# Side-chain replacements in a minibinder against a Phycisphaerae tetratricopeptide repeat protein

Target, a tetratricopeptide repeat protein from Phycisphaerae (possibly one domain of it): MSDIHDRIERFENMATADPSNDMAHFSLGTAYFDAGKFAQAADSFQTCVGLNADMTRAMELGGSALMQAGQASEAETLLRRGFMQASSRGEMRVKDGIAAILKAAGLPIPEMESGSAPKSEGGKPLGGPPLPGPIGAWIAEHILSDAWESWVAQGTKVINELRLDFSREEDQQVYEDYMAEFLRIPKEIIEQDRAHKEKVNQS

Starting design, an 84-residue minibinder: SEDEDEERRELLRNLFQVYLMYYGRYFYYEAKKNGGSLEEAEALKEKLKDALEKLIKELENSDDDMSTVIRKIVKFLRDFVESQ

Predicted starting complex, target first:
């Protein structure tokens, strides 16, 4: 898993250089999670949540990591917080993901949610795809304005902190990976969108 | 303040790069898929670049909140694609 080791090293360096960077801790958490290092992933996601209380995806992944590290009580607390926040912001895929984790662990699903998509004052449809292709269509259908605005702000941090250069295919992929994780975009949508890339060769 | 103005400009410049990347790849892919000219795809990307740059400069100087700014960009991109 050469990619996973490179990712861990890259984001460990970023978190060391700027310990208050919430995106660095989120990225490190996902790298540890993918590597099966669940205790380290949980620490990174909890640090991320402490720096950015609005990042429900970090609550979902942190709760999952805590469960797998044997810390069910801390996991439940974080997952319930994430469920309530994702529900109120119209982040339905994150909400459903958290619900699935709680159900699999035999824990109660919070009862504030009943049946329909949230209609909070900040959760409006975007009015059309913000990006072309399958990813843009999916975002227009599933992501409300508050969640998209949150990603735009986080995506700017990703570009600035990692010093992304979009002339490089690798850097385009880093941006897309962050977006997919933040918004919980299904892998099948990401795969469909890959067919639109000019060059997919990483050799 | 100057700091807030600079943060807004930086956000909009980054969005500009993101949209140009995604739409540039899309135009290239559509041309390749349909046997079209890559020259036409490049011209369309340049047309988008010019129009989006003008919009971004207007938005940098507007009083709109970021929610309104983002919705205006989404509408512009939809209208641009539909007009082609």
């Amino acid at each position: 898993m050469s990619d996973i080791h490179d990712r861990i090293e890259r984001f460990e360096n970023m978190a060391t250089a700027d310990p208050s960077n919430d995106m660095a801790h989120f990225s490190l958490g996902t790298a540890y999670f993918d590597a099966g290092k669940f205790a380290q992933a949980a620490d990174s996601f909890q640090t991320c949540v402490g720096l950015n209380a609005d990042m429900t995806r970090a609550m979902e992944l942190g709760g999952s990591a805590l469960m797998q590290a044997g810390q069910a009580s801390e996991a439940e607390t974080l997952l319930r917080r994430g469920f309530m926040q994702a529900s109120s912001r119209g982040e339905m895929r994150v909400k459903d993901g958290i619900a699935a984790i709680l159900k699999a662990a035999g824990l109660p699903i919070p009862e504030m949610e009943s049946g329909s998509a949230p209609k909070s004052e900040g959760g409006k449809p975007l009015g059309g795809p913000p990006l072309p292709g399958p990813i843009g269509a999916w975002i227009a259908e599933h992501i409300l304005s508050d969640a998209w605005e949150s990603w735009v702000a986080q995506g700017t941090k990703v570009i600035n902190e990692l010093r992304l250069d979009f002339s490089r295919e690798e850097d385009q992929q880093v941006y897309e990976d962050y977006m997919a994780e933040f918004l919980r975009i299904p892998k099948e949508i990401i795969e469909q969108d890959r067919a639109h890339k000019e060059k997919v060769n990483q050799s | 303040s100057e700091d807030e103005d600079e943060e807004r400009r930086e956000l909009l410049r980054n969005l500009f790069q993101v949209y140009l990347m995604y739409y540039g790849r899309y135009f290239y892919y559509e041309a390749k898929k349909n046997g079209g000219s890559l020259e036409e795809a490049e011209a369309l990307k340049e047309k988008l670049k010019d129009a989006l740059e003008k919009l971004i400069k207007e938005l940098e100087n507007s009083d709109d909140d970021m929610s309104t700014v983002i919705r205006k960009i989404v509408k512009f991109l939809r209208d641009f694609v539909e007009s082609q």

The target site combines a proline-rich loop, including P130, L131 and P132, with helical surfaces around V152, Y175 and H196 and a loop bearing F166. The binder engages it mainly through helix 1, with help from helix 3. All structures and binding outcomes here come from computation, not experiment. Each variant is built on and compared with the running best, initially the starting design.

## L15->I and Y29->S

Binder L15 rests against target V152, and binder Y29 against target H196. Replacing both is predicted to destabilize the complex severely. I15 still meets V152, S29 only grazes H196 and V200, and binder N14 loses its hydrogen bond to target N160. Both new residues favor helices less, but neither can be singled out as the cause.

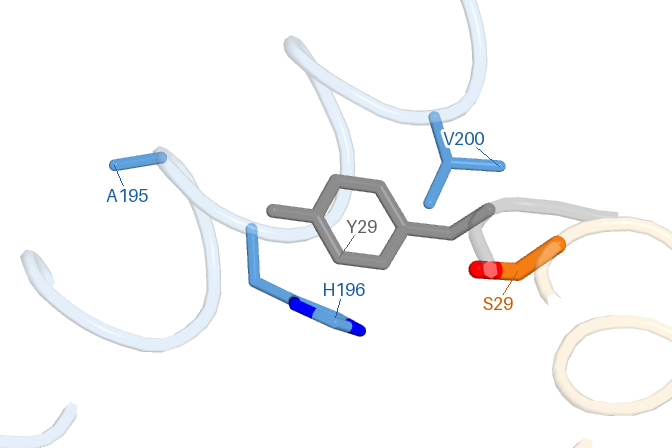
Y29->S near target H196 and V200, with the old side chain gray, the new one orange and target residues blue. In every panel, a dashed line is a polar contact in that particular model; the description keeps to bonds found in a majority of the models.

## Y29->F

This replacement removes only the hydroxyl from the binder ring beside target H196. Predicted binding is essentially unchanged, and Y29 stays. F29 lies against target H196, K197 and V200, suggesting that the hydroxyl is dispensable.

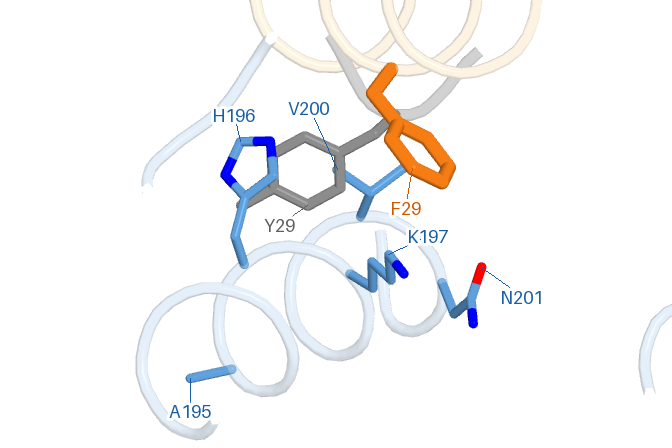
Y29->F beside target H196, K197 and V200.

## Y23->I

Binder Y23 covers L131 and P132 in the target loop. Isoleucine here is expected to reduce affinity and is not kept. I23 scarcely reaches P132, and binder Y22 loses contact with target Y175, although binder Y19 and Y22 gain hydrogen bonds. A short, branched side chain probably cannot match the flat surface that a ring offers this loop.

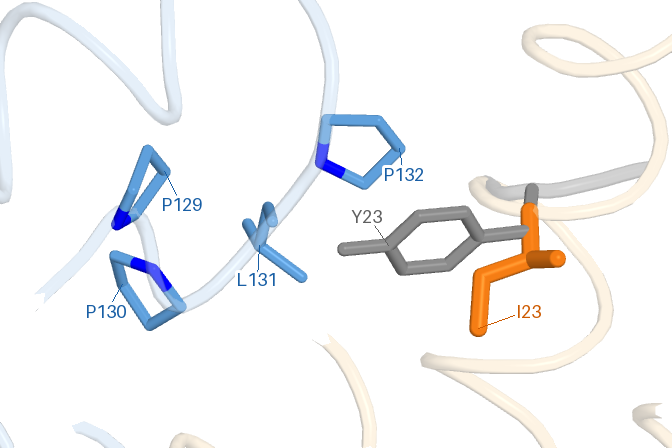
Y23->I beside target P130, L131 and P132.

## E10->N

Binder E10 lies against target N160 and hydrogen-bonds to it. The asparagine variant outperforms in silico and becomes the running best. N10 keeps that bond, and binder Y22 gains one to target E176. Shedding a negative charge may help, since the nearby target residues T156 and N160 offer no countercharge.

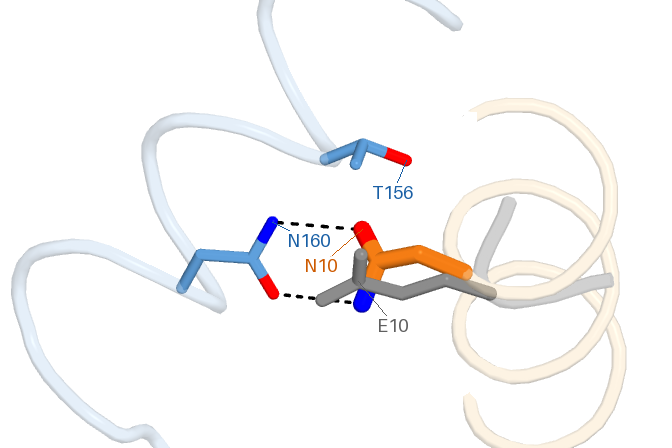
E10->N near target T156 and N160.

## Y29->L

In the running best, binder Y29 contacts target K197 and V200. Leucine is computed to be neutral, so tyrosine remains. L29 sits against H196 and V200, which suggests that this patch does not need an aromatic partner.

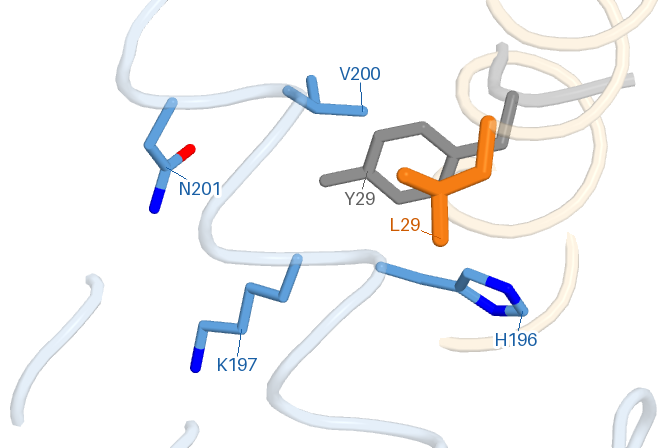
Y29->L among target H196, K197 and V200.

## Y22->M and V74->Y

Binder Y22 contacts target L131, P132, Y175 and E176, hydrogen-bonding to the last, while V74 in helix 3 meets target P130. The double replacement is computed to be highly unfavorable and is dropped. The variant cannot be placed reliably on the target, so its contacts are unknown. Losing the ring at 22, crowding the loop at 74, or both could be responsible.

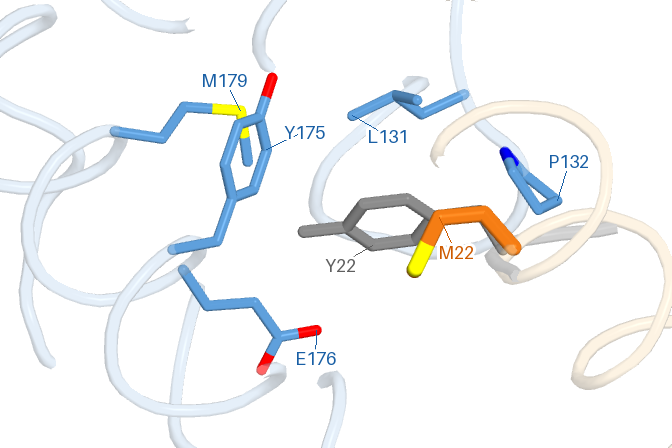
Y22->M near target L131, P132, Y175 and E176, with the variant overlaid on the earlier design's pose.

## Y23->W

Binder Y23, which lies over target L131 and P132, receives a larger ring. Predicted binding is stronger, and W23 joins N10 in the running best. The indole extends across P130, L131 and P132 and hydrogen-bonds to the P130 backbone. Binder Y19 also gains contact with target P130 and W148, including a hydrogen bond to W148.

Proline rings pair well with aromatic faces, and the indole NH can donate to a backbone carbonyl. These gains apparently outweigh the loss of binder N10's bond to target N160 and binder I70's contact with target V152.

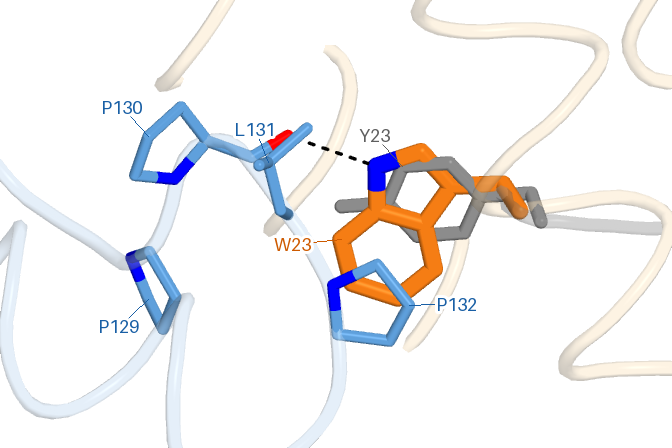
Y23->W alongside target P130, L131 and P132.

## N10->L

Binder N10 now only brushes target T156 and N160. Leucine leaves predicted affinity about level and is not adopted. L10 does settle against T156, but to no evident benefit. Asparagine and leucine performing alike fits the idea that removing glutamate matters more than any particular contact here.

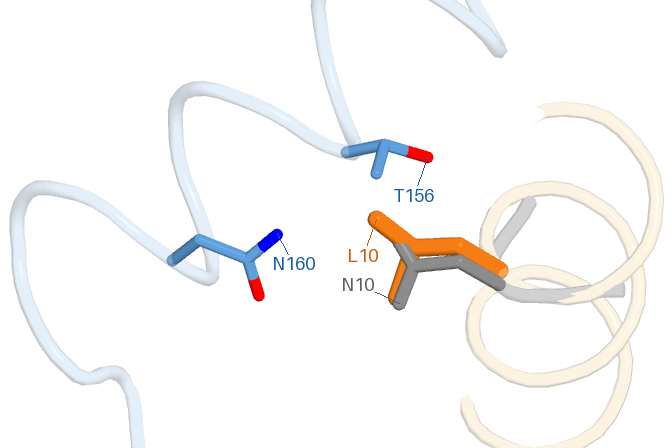
N10->L near target T156 and N160.

## L11->W

Binder L11 sits against V152 and A153 on a target helix. Tryptophan is expected to reduce affinity sharply, so leucine is retained. W11 contacts V152 but no longer A153. This surface of small side chains probably leaves too little room for a rigid indole.

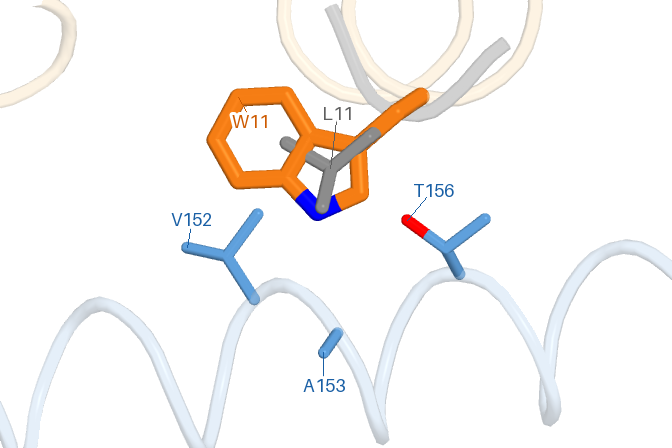
L11->W facing target V152, A153 and T156.

## L15->V

Binder L15 contacts target V152. The valine variant underperforms in silico and is set aside. V15 hardly reaches V152, and binder Y19 loses contact with target P130. Shorter reach may contribute, but isoleucine preserves the V152 contact in the unfavorable L15->I and Y29->S pair. Beta-branching, shared by valine and isoleucine, may therefore suit this helical position poorly.

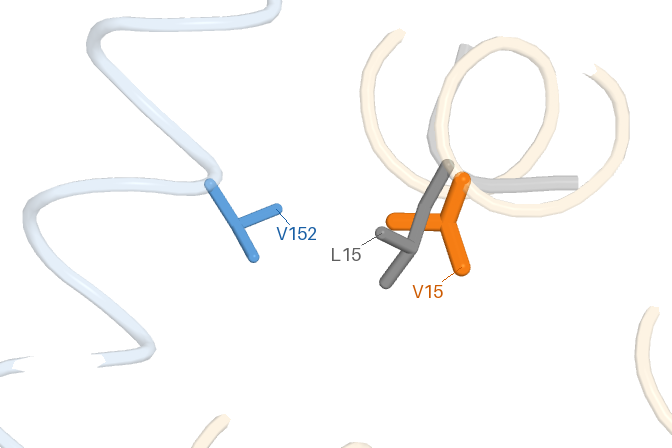
L15->V opposite target V152.

## W23->I

Binder W23 spans target P130 to P132 and hydrogen-bonds to the P130 backbone. With isoleucine, predicted binding is much weaker, and W23 stays. I23 makes only glancing contact with P132, and binder Y19 loses its interactions with target P130 and W148. The penalty exceeds that of Y23->I, plausibly because tryptophan contributes more and also helps position Y19.

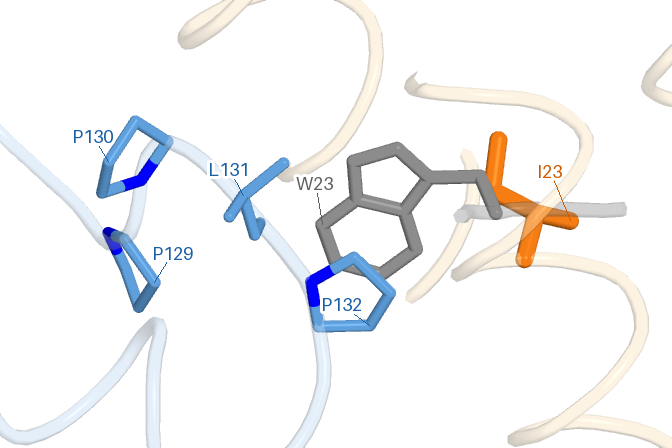
W23->I next to target P130, L131 and P132.

## K32->I

Binder K32 sits at the interface rim, in marginal contact with target V200, N201 and S203. Isoleucine is computed to be unfavorable and is not carried forward. I32 merely skims V200 and S203, so it may give up a well-solvated charge without burying much surface in return.

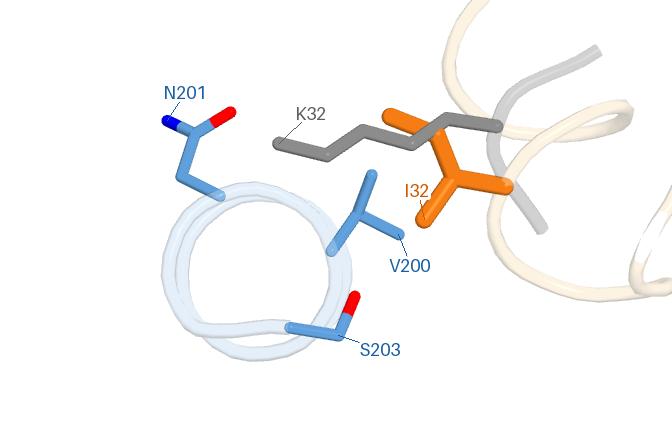
K32->I near target V200, N201 and S203.

## Y22->N

Binder Y22 bridges the target loop at L131 and P132 and the target helix at Y175 and E176. Asparagine is predicted to destabilize the complex greatly, leaving the running best as it is. N22 keeps the loop contacts but loses the helical ones. Tyrosine's size and hydroxyl probably let it engage both surfaces, consistent with the result for the pair containing Y22->M.

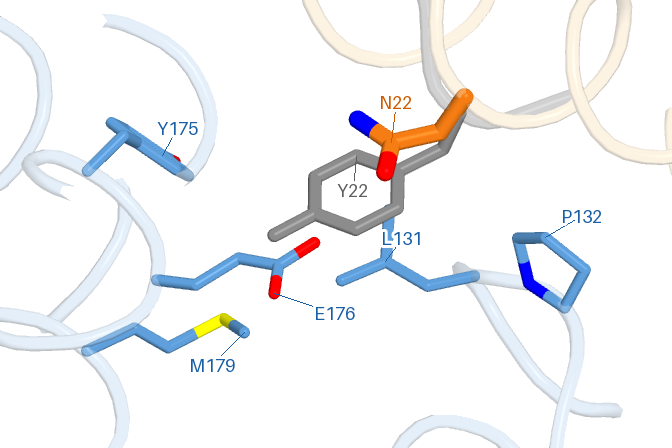
Y22->N amid target L131, P132, Y175 and E176.

## K32->L

Binder K32, loosely adjoining target V200, N201 and S203, is replaced by leucine. The variant underperforms in silico, and lysine is kept. L32 has only a faint contact with V200. Since leucine favors helices, the penalty it shares with isoleucine more likely reflects lost charge or exposed nonpolar surface, though the contacts do not settle this.

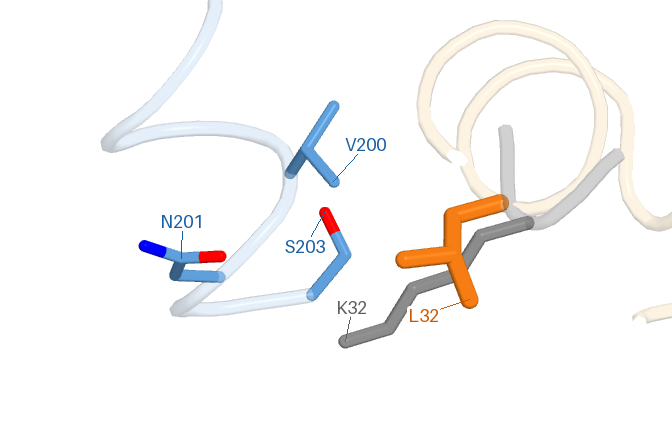
K32->L near target V200, N201 and S203.

## Y19->W

Binder Y19 nestles among target P130, L131 and W148 and hydrogen-bonds to W148. Tryptophan is expected to reduce affinity substantially and is discarded. W19 is only loosely associated with those residues, and the hydrogen bond disappears. The larger ring probably cannot occupy the same niche or reproduce the hydroxyl's geometry.

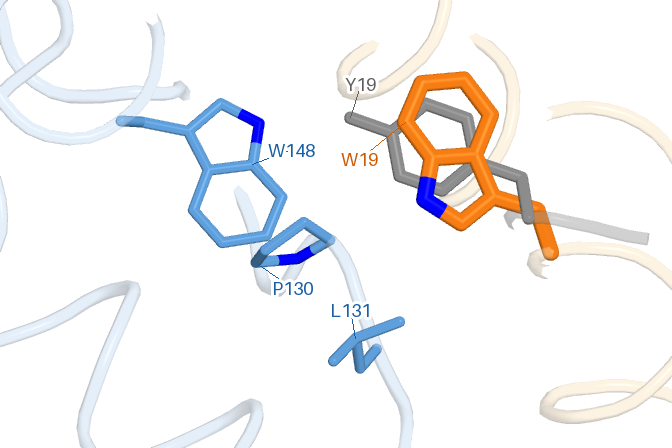
Y19->W among target P130, L131 and W148.

## L11->I and I70->L

Binder L11 contacts target V152 and A153, while I70 in helix 3 contacts target W148 and E149. Together, the replacements are expected to enhance affinity, and both enter the running best. I11 shifts toward A153 and T156, L70 keeps the same partners, and binder R71 gains contact with target L126. Side-chain size is unchanged, so a better shape fit is plausible, but the credit cannot be divided between the replacements.

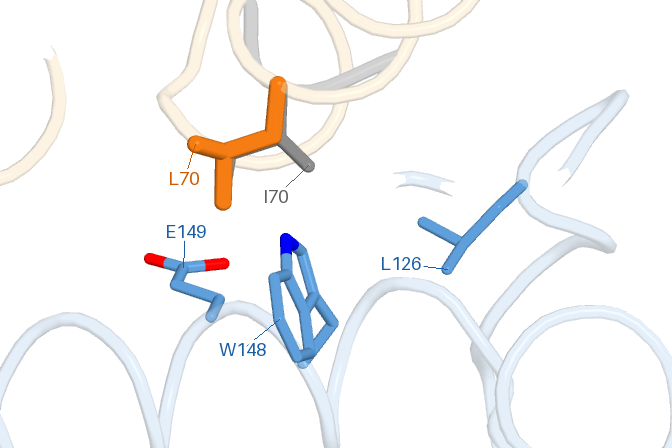
I70->L beside target L126, W148 and E149.

## Y29->E

Binder Y29 now touches target H196 and V200, with a hydrogen bond to H196. Glutamate makes little difference to predicted binding and is not taken up. E29 retains only the V200 contact, and binder Y22 loses its hydrogen bond to target E176. With phenylalanine, leucine and glutamate all tolerated, position 29 appears to contribute little specificity.

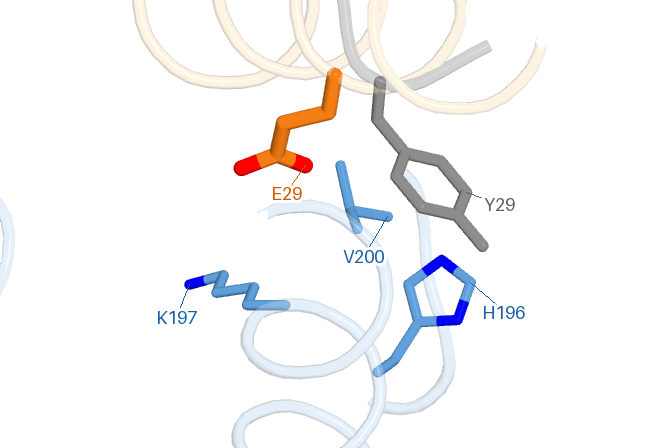
Y29->E near target H196, K197 and V200.

## N14->D

Binder N14 lies against target T156 and I159. The aspartate variant performs comparably in silico, so N14 remains. D14 keeps both contacts and adds a hydrogen bond to T156, while binder I11 gains contact with target V152. The cost of partly burying a charge may offset these gains.

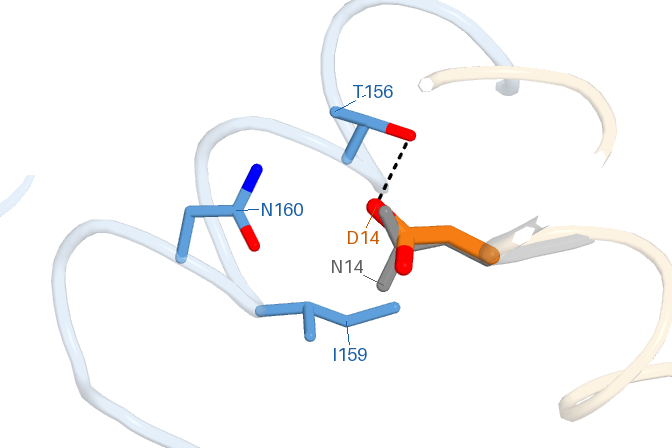
N14->D near target T156, I159 and N160.

## The final design

The overall best carries E10->N, L11->I, Y23->W and I70->L. Its interface is confidently modelled, and its predicted binding is far stronger than that of the starting design.

Final sequence: SEDEDEERRNILRNLFQVYLMYWGRYFYYEAKKNGGSLEEAEALKEKLKDALEKLIKELENSDDDMSTVLRKIVKFLRDFVESQ

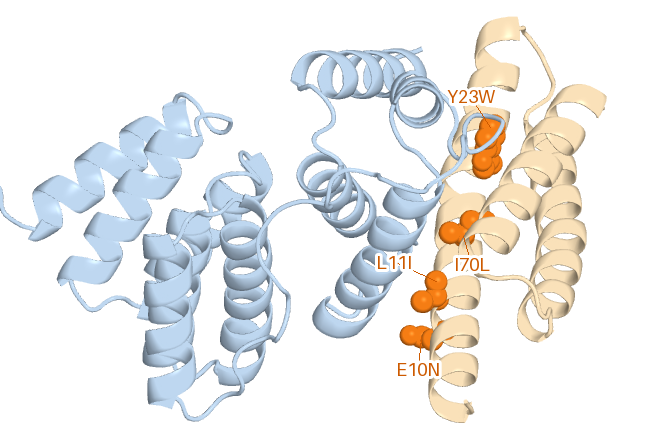
The final complex, with the target pale blue, the binder pale orange and side chains that differ from the start as orange spheres.

## What the target wants from a binder

The predictions favor an aromatic cluster against the target's P130 to P132 loop. Binder W23 covers the loop and bonds to its backbone, Y19 links it to target W148, and Y22 links it to target Y175 and E176. Along the target helix from W148 to T156, they favor medium aliphatic side chains: leucine at binder position 15, and isoleucine at 11 paired with leucine at 70. At the rim, they prefer an uncharged residue to glutamate at 10, and lysine to isoleucine or leucine at 32. Positions 14 and 29 tolerate some variation.

Other modelled contacts are not tested individually. Binder V18 and M21 meet target F166, binder R25 forms a salt bridge with target E176, and binder R71, V74 and R78 line the target loop between K124 and P130.

The predictions argue against shrinking the rings at binder positions 22 and 23, placing tryptophan at 11 or 19, and introducing beta-branching at 15. Added bulk is favored at 23, where the target loop offers both a surface to cover and a hydrogen-bond partner.